Engineer: A tyrosine sits on a strand of the target, nitrogen regulation protein NR(II) from Enterobacterales, beside a patch of hydrophobic side chains. We have a 63-residue helical minibinder for that site.

Target: MATGTQPDAGQILNSLINSILLVDDELAVHYANPAAQQLLAQSARKLFGTPLPELLSYFSLNIGLMRESLEAGQGFTDNEVTLVIDGRSHILSLTAQRLPDNFILLEMARWITSAA

Starting binder: SPAEKLERAIVAVMDILIARLNAAGPERKAKLRAQLRALRDWLREEGYISDESHDRLMEAIAN

Predicted complex (target, then binder):
């Protein structure tokens, strides 16, 4: 089927929990919570194993700088990351931090409400 | 195993979110707790965490 079963959109849209991705060092997606799947407008099937930049038409994240911070044992924050998927532009706050077993936690939150 | 490593990473994320729950003010705490319970159950339903991890997170979020 073209559309798979997904969590209730109302639950995702009203969540206080950010979009969460677990990626490896190549940014390949290993886990995406419901909010992240909604943001990326992709089924879990297409997301998993795919490097995150390959899913996007544009991604302003400075990956090299992020990796340097994580290698130094620091978290990384960029409060104005732009990403484009399917012609739609999103401006997000992104944080990254290292997790056990070489995973990277990426959290993304909407920074700018619409209609501004 | 890869699956066990991924589960550990997911549980670490849940622990981070629970720490935020514990730091939240009363009104936001109640709403966040409900959302974290829903996420925990979704993770189990989808097979991302074991029954053991689910049970531990039941106690951690219930307080």
């Amino acid at each position: 089927m073209a559309t798979g079963t997904q969590p209730d959109a109302g639950q995702i849209l009203n969540s206080l929990i950010n979009s969460i991705l677990l990626v490896d060092d190549e940014l390949a997606v290993h886990y995406a919570n419901p909010a992240a799947q909604q943001l990326l407008a992709q089924s879990a099937r297409k997301l998993f194993g795919t490097p995150l930049p390959e899913l996007l038409s544009y991604f302003s994240l400075n990956i090299g700088l992020m990796r340097e911070s994580l290698e130094a044992g620091q978290g990384f924050t960029d409060n104005e990351v732009t990403l484009v998927i399917d012609g739609r532009s999103h401006i997000l706050s992104l944080t990254a931090q290292r997790l056990p077993d070489n995973f990277i936690l990426l959290e993304m939150a909407r920074w700018i409400t619409s209609a501004a | 195993s890869p699956a066990e490593k991924l589960e550990r990473a997911i549980v670490a994320v849940m622990d981070i979110l629970i720490a935020r729950l514990n730091a939240a003010g009363p009104e936001r705490k109640a709403k966040l707790r409900a959302q974290l319970r829903a996420l925990r159950d979704w993770l189990r339903e989808e097979g991302y965490i074991s029954d053991e991890s689910h049970d531990r997170l039941m106690e951690a979020i219930a307080n």

Analyst: That tyrosine is target Y31. The structures are computed, and every outcome is a prediction, not a measurement.

Engineer: What does L6→P do in the binder's first helix?

Analyst: L6 touches target H30 and F103. The mutation is a predicted loss. Proline keeps F103 but loses H30, and probably disturbs the helix because it lacks a backbone NH.

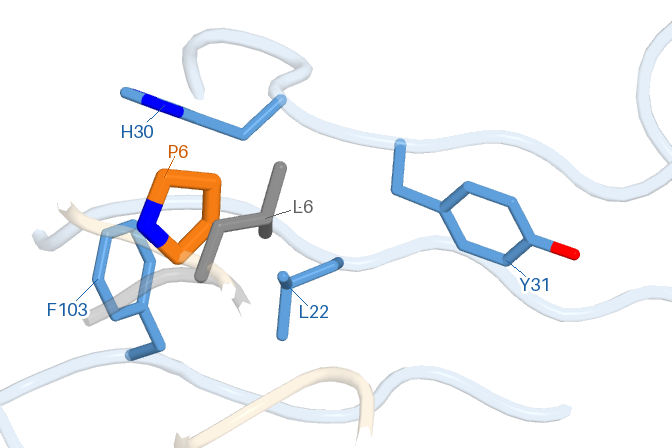
L6→P near target H30 and F103, with the old side chain gray, the new one orange and target residues blue. Each close-up shows one of several predicted models, with close polar atoms joined by dashes; the discussion ignores those that don't recur across predictions.

Engineer: How about A9→L + Q35→Y?

Analyst: A9 rests against target F103, and Q35, in the second helix, against target L16 and I17. Predicted binding is greatly reduced. No reliable placement emerges; either larger side chain might crowd the interface.

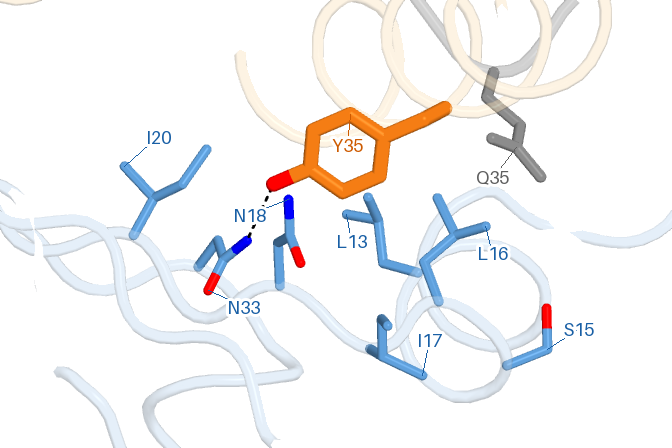
Q35→Y beside target S15, L16 and I17.

Engineer: And I10→W + A34→E?

Analyst: I10, in the first helix, meets target Y31; A34, in the second, has no stable contact. This is a predicted gain, and the design becomes the parent sequence. W10 reaches target L22 as well as Y31, while E34 makes no lasting contact. The broader ring may help, but the mutations' effects cannot be separated.

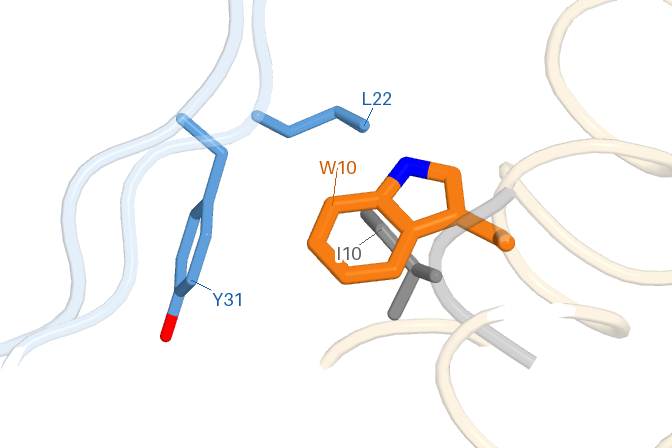
I10→W with target L22 and Y31.

Engineer: What happens with K31→R + L43→E in the second helix?

Analyst: Binder K31 lies against target L16, and L43 now has no consistent partner. Predicted binding is improved, so both mutations enter the parent sequence. The binder shifts, R31 touches target L16 and I17, and W10 loses its hold on target L22 and Y31. E43 has no stable contact in this pose. Arginine's reach may contribute, though neither mutation is isolated.

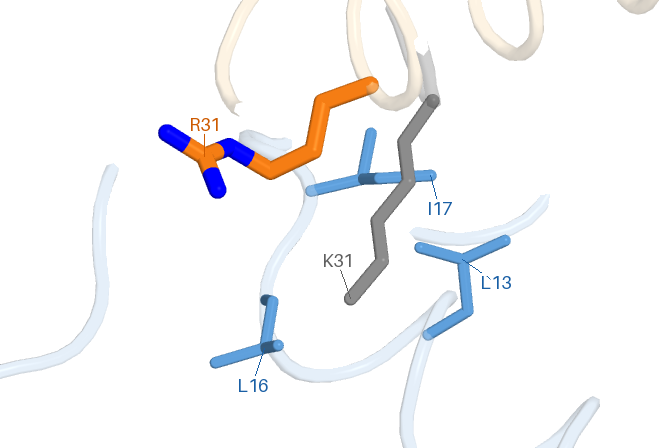
K31→R with target L13, L16 and I17.

Engineer: What about M58→K in the third helix?

Analyst: M58 has no regular contact with the target. The mutation is predicted to be harmless, with no clear benefit, and is not kept. Lysine makes no stable contact either, which likely explains the tolerance.

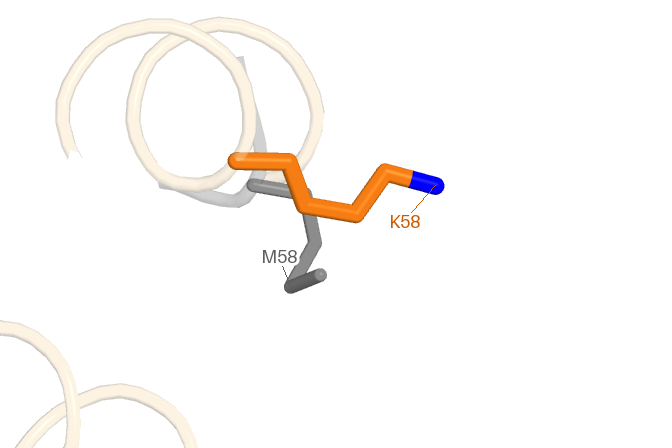
M58→K, with no target residue near enough to draw.

Engineer: How does L39→F fare in the second helix?

Analyst: L39 touches target Y31. The design is a poorer predicted binder. Phenylalanine keeps that contact and W10 regains its partners, but binder L17 and Q35 lose target I20. The ring may fit less well than leucine, unsettling the packing elsewhere.

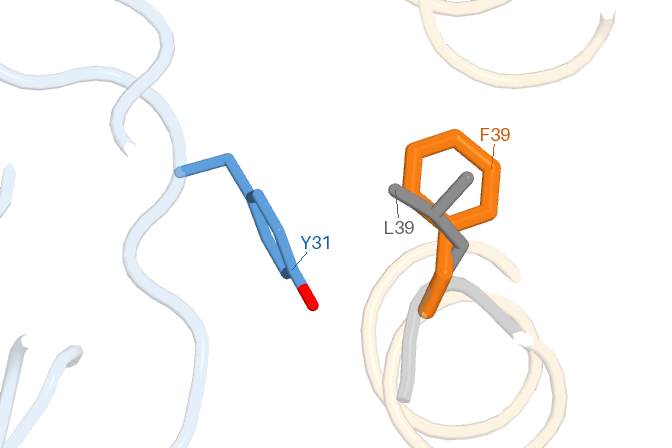
L39→F beside target Y31.

Engineer: And L6→N + I16→P, both in the first helix?

Analyst: L6 contacts target H30 and F103, and binder I16 contacts target L105. The result is a large predicted loss, with no dependable pose. Asparagine puts a polar group against aromatic rings and proline may kink the helix; either could be responsible.

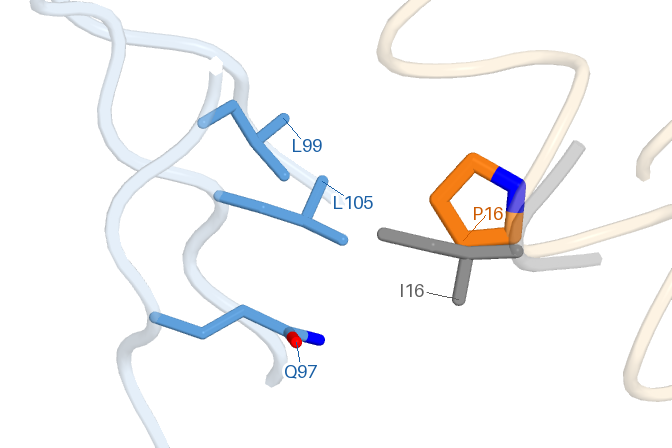
I16→P near target Q97, L99 and L105.

Engineer: What comes of L39→R + Y48→W?

Analyst: L39 leans on target Y31, while Y48, in a loop, currently has no firm contact. The pair is predicted to be very harmful, and the binder's position becomes uncertain. A charge in leucine's hydrophobic spot is a plausible cause, but the tryptophan may contribute.

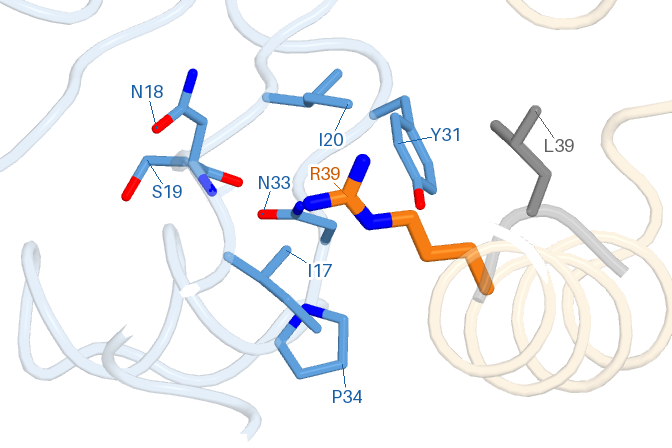
L39→R, overlaid on the parent's pose, near target I17, I20 and Y31.

Engineer: How about V13→L + A38→I?

Analyst: V13, in the first helix, touches target L105; A38, in the second, touches target P34. Predicted binding is reduced. Yet binder L13 adds target I20 and Y31, and I38 adds target N33. The contacts do not explain the loss: touching more residues need not mean fitting better.

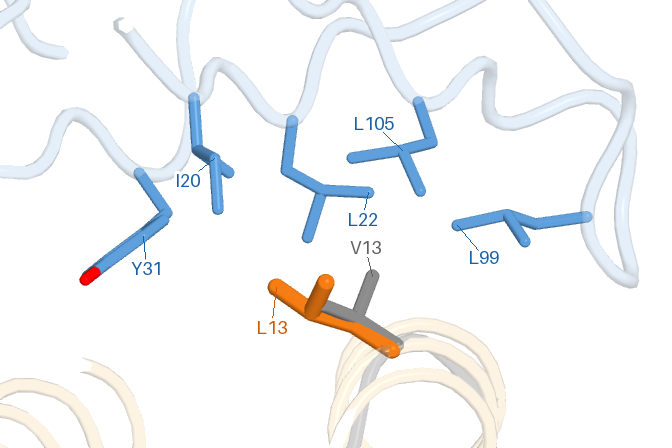
V13→L among target I20, L22, Y31 and L105.

Engineer: What if W10→I restores the starting residue?

Analyst: W10 now only grazes target L22. The reversal is predicted to be helpful and becomes the parent sequence. The binder shifts: I10 meets target Y31, V13 reaches target I20 and L22, and R28 meets target L16. Since tryptophan features in an earlier gain, the preferred size here probably depends on the pose and the other mutations.

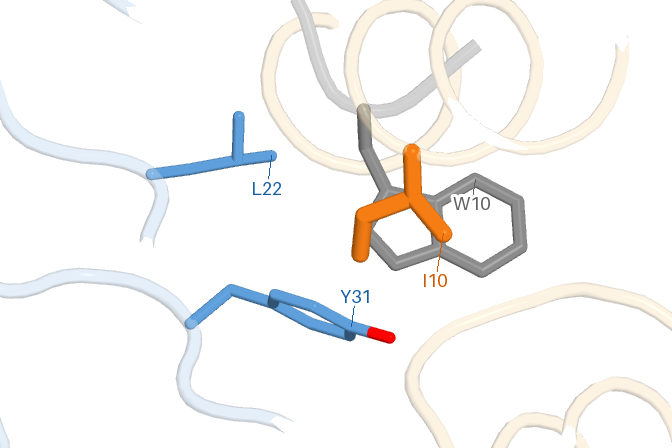
W10→I with target L22 and Y31.

Engineer: What does Q35→K + L36→H do in the second helix?

Analyst: Q35 now hydrogen-bonds to target S15 and the backbone of L16, and also touches target I17, as does binder L36. This is a much poorer predicted binder. K35 touches target I12 and L16 without those hydrogen bonds, and H36 loses I17. Lysine cannot both donate and accept as glutamine does, and histidine is more polar than leucine, so both may matter.

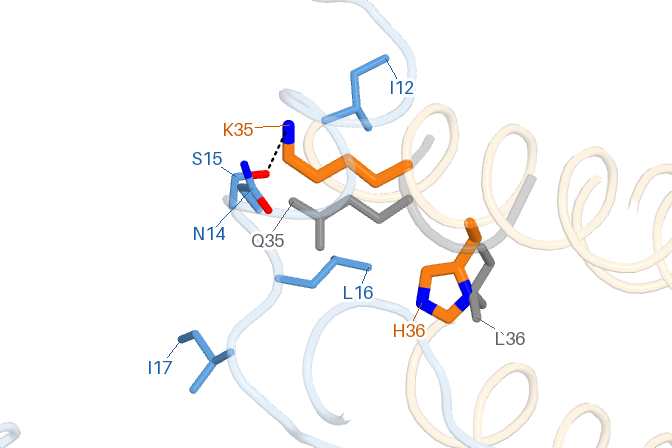
Q35→K + L36→H near target I12, S15, L16 and I17.

Engineer: And L39→I?

Analyst: In this parent sequence, L39 sits against target I17. Predicted binding is sharply reduced. Isoleucine retains I17, but binder R31 loses its hydrogen bond to the backbone of target N14. Branching close to the backbone may upset the helix's seating. With phenylalanine also disfavored, shape seems to matter beyond hydrophobicity.

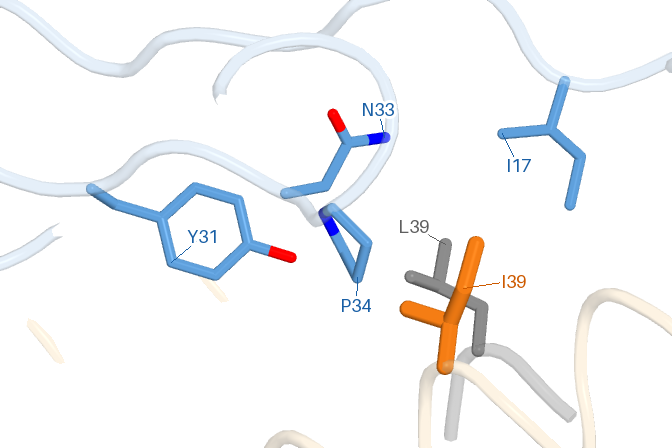
L39→I near target I17, Y31 and P34.

Engineer: What about R28→W + W42→M in the second helix?

Analyst: R28 touches target L16, and W42 spans target Y31, N33 and P34. The pair gives a large predicted loss. The pose shifts, W28 meets target L13 instead, and M42 keeps only Y31. Methionine probably cannot replace the ring's broad surface, though W28 may share the blame.

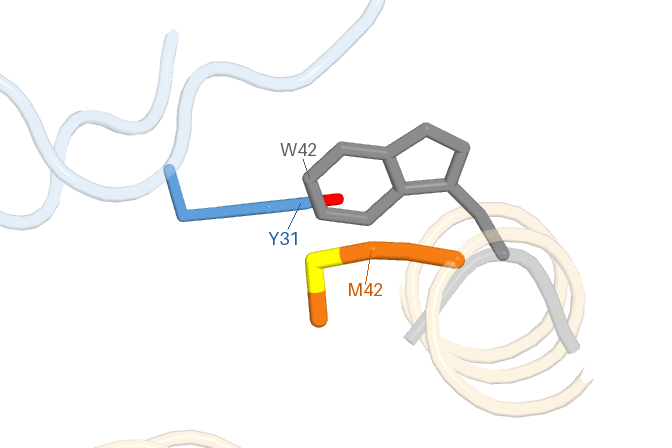
W42→M beside target Y31, with the old binder overlaid on the new pose.

Engineer: How does A9→I + W42→V turn out?

Analyst: A9 faces target F103, and W42 covers target Y31, N33 and P34. This is predicted to be strongly harmful, leaving no trustworthy pose. Isoleucine may crowd F103 while valine leaves a gap. That fits the earlier designs changing these positions, but neither is altered alone.

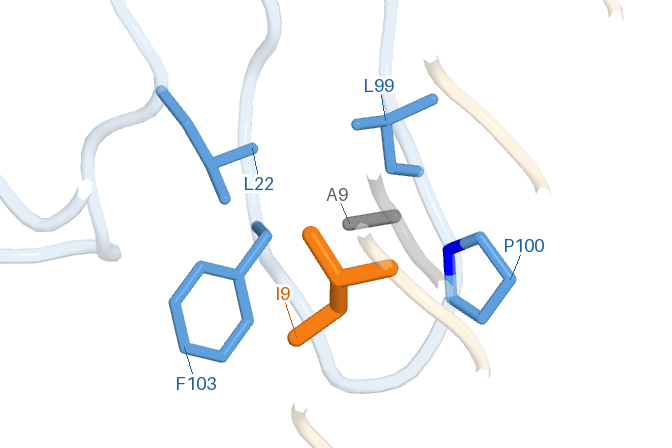
A9→I near target L22, L99, P100 and F103.

Engineer: And L6→F + L39→I?

Analyst: L6 contacts target F103, and L39 contacts target I17. Predicted binding is greatly reduced. F6 adds target L22, H30 and Y31, and I39 keeps I17, but binder R31 and Q35 lose their hydrogen bonds to target N14 and S15. L39→I alone gives a large predicted loss, so all we learn about F6 is that it does not compensate.

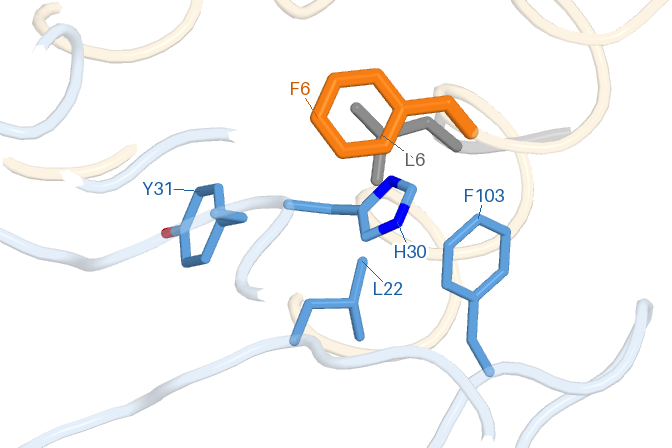
L6→F among target L22, H30, Y31 and F103.

Engineer: What does E43→K do?

Analyst: E43 now lies against target Y31 and hydrogen-bonds to it. The mutation is a predicted loss. K43 has no stable contact, the binder shifts, and V13 loses target I20 and L22. Glutamate's carboxylate can accept a bond from the tyrosine hydroxyl, so it probably helps hold this pose.

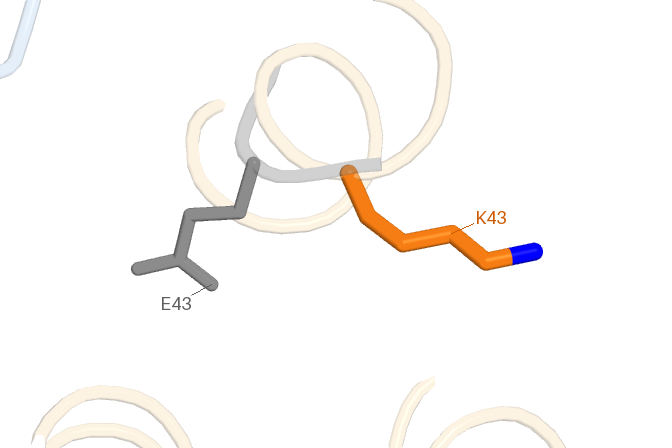
E43→K, with the old binder overlaid on the new pose and no target residue near enough to draw.

Engineer: Which design is best overall?

Analyst: The parent sequence reached with W10→I. It differs from the start by K31→R + A34→E + L43→E and is a much better predicted binder, with a confidently modelled interface.

Final binder: SPAEKLERAIVAVMDILIARLNAAGPERKARLREQLRALRDWEREEGYISDESHDRLMEAIAN

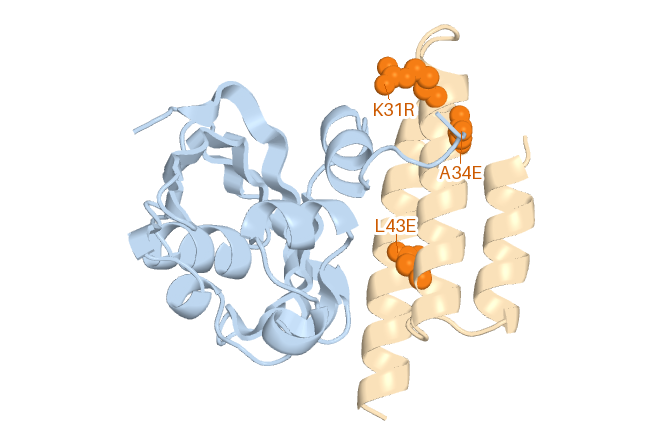
The final complex, target pale blue and binder pale orange, with side chains that differ from the start as orange spheres.

Engineer: What does this target want from a binder?

Analyst: The predictions favor closely fitted hydrophobic side chains with polar anchors around them. In the binder's first helix, L6 and a small A9 meet target F103, I10 meets target Y31, and V13 sits among target I20, L22 and L105. Binder R8 and R20 form salt bridges with target D101 and E107, though neither is varied.

In the second helix, binder L32, L36 and L39 gather around target I17, with leucine clearly preferred at 39. Binder R31 and Q35 supply hydrogen bonds to the target's N14 to L16 loop. Target Y31 is served by the broad ring of W42, a hydrogen-bond acceptor at 43, and Y48 from a binder loop.

The predictions argue against proline in the first helix, isoleucine or phenylalanine at 39, and lysine at 43. Less certainly, because the evidence comes from paired mutations, they disfavor enlarging A9, shrinking W42, or replacing Q35 and L36. Extra contacts alone do not ensure better predicted binding.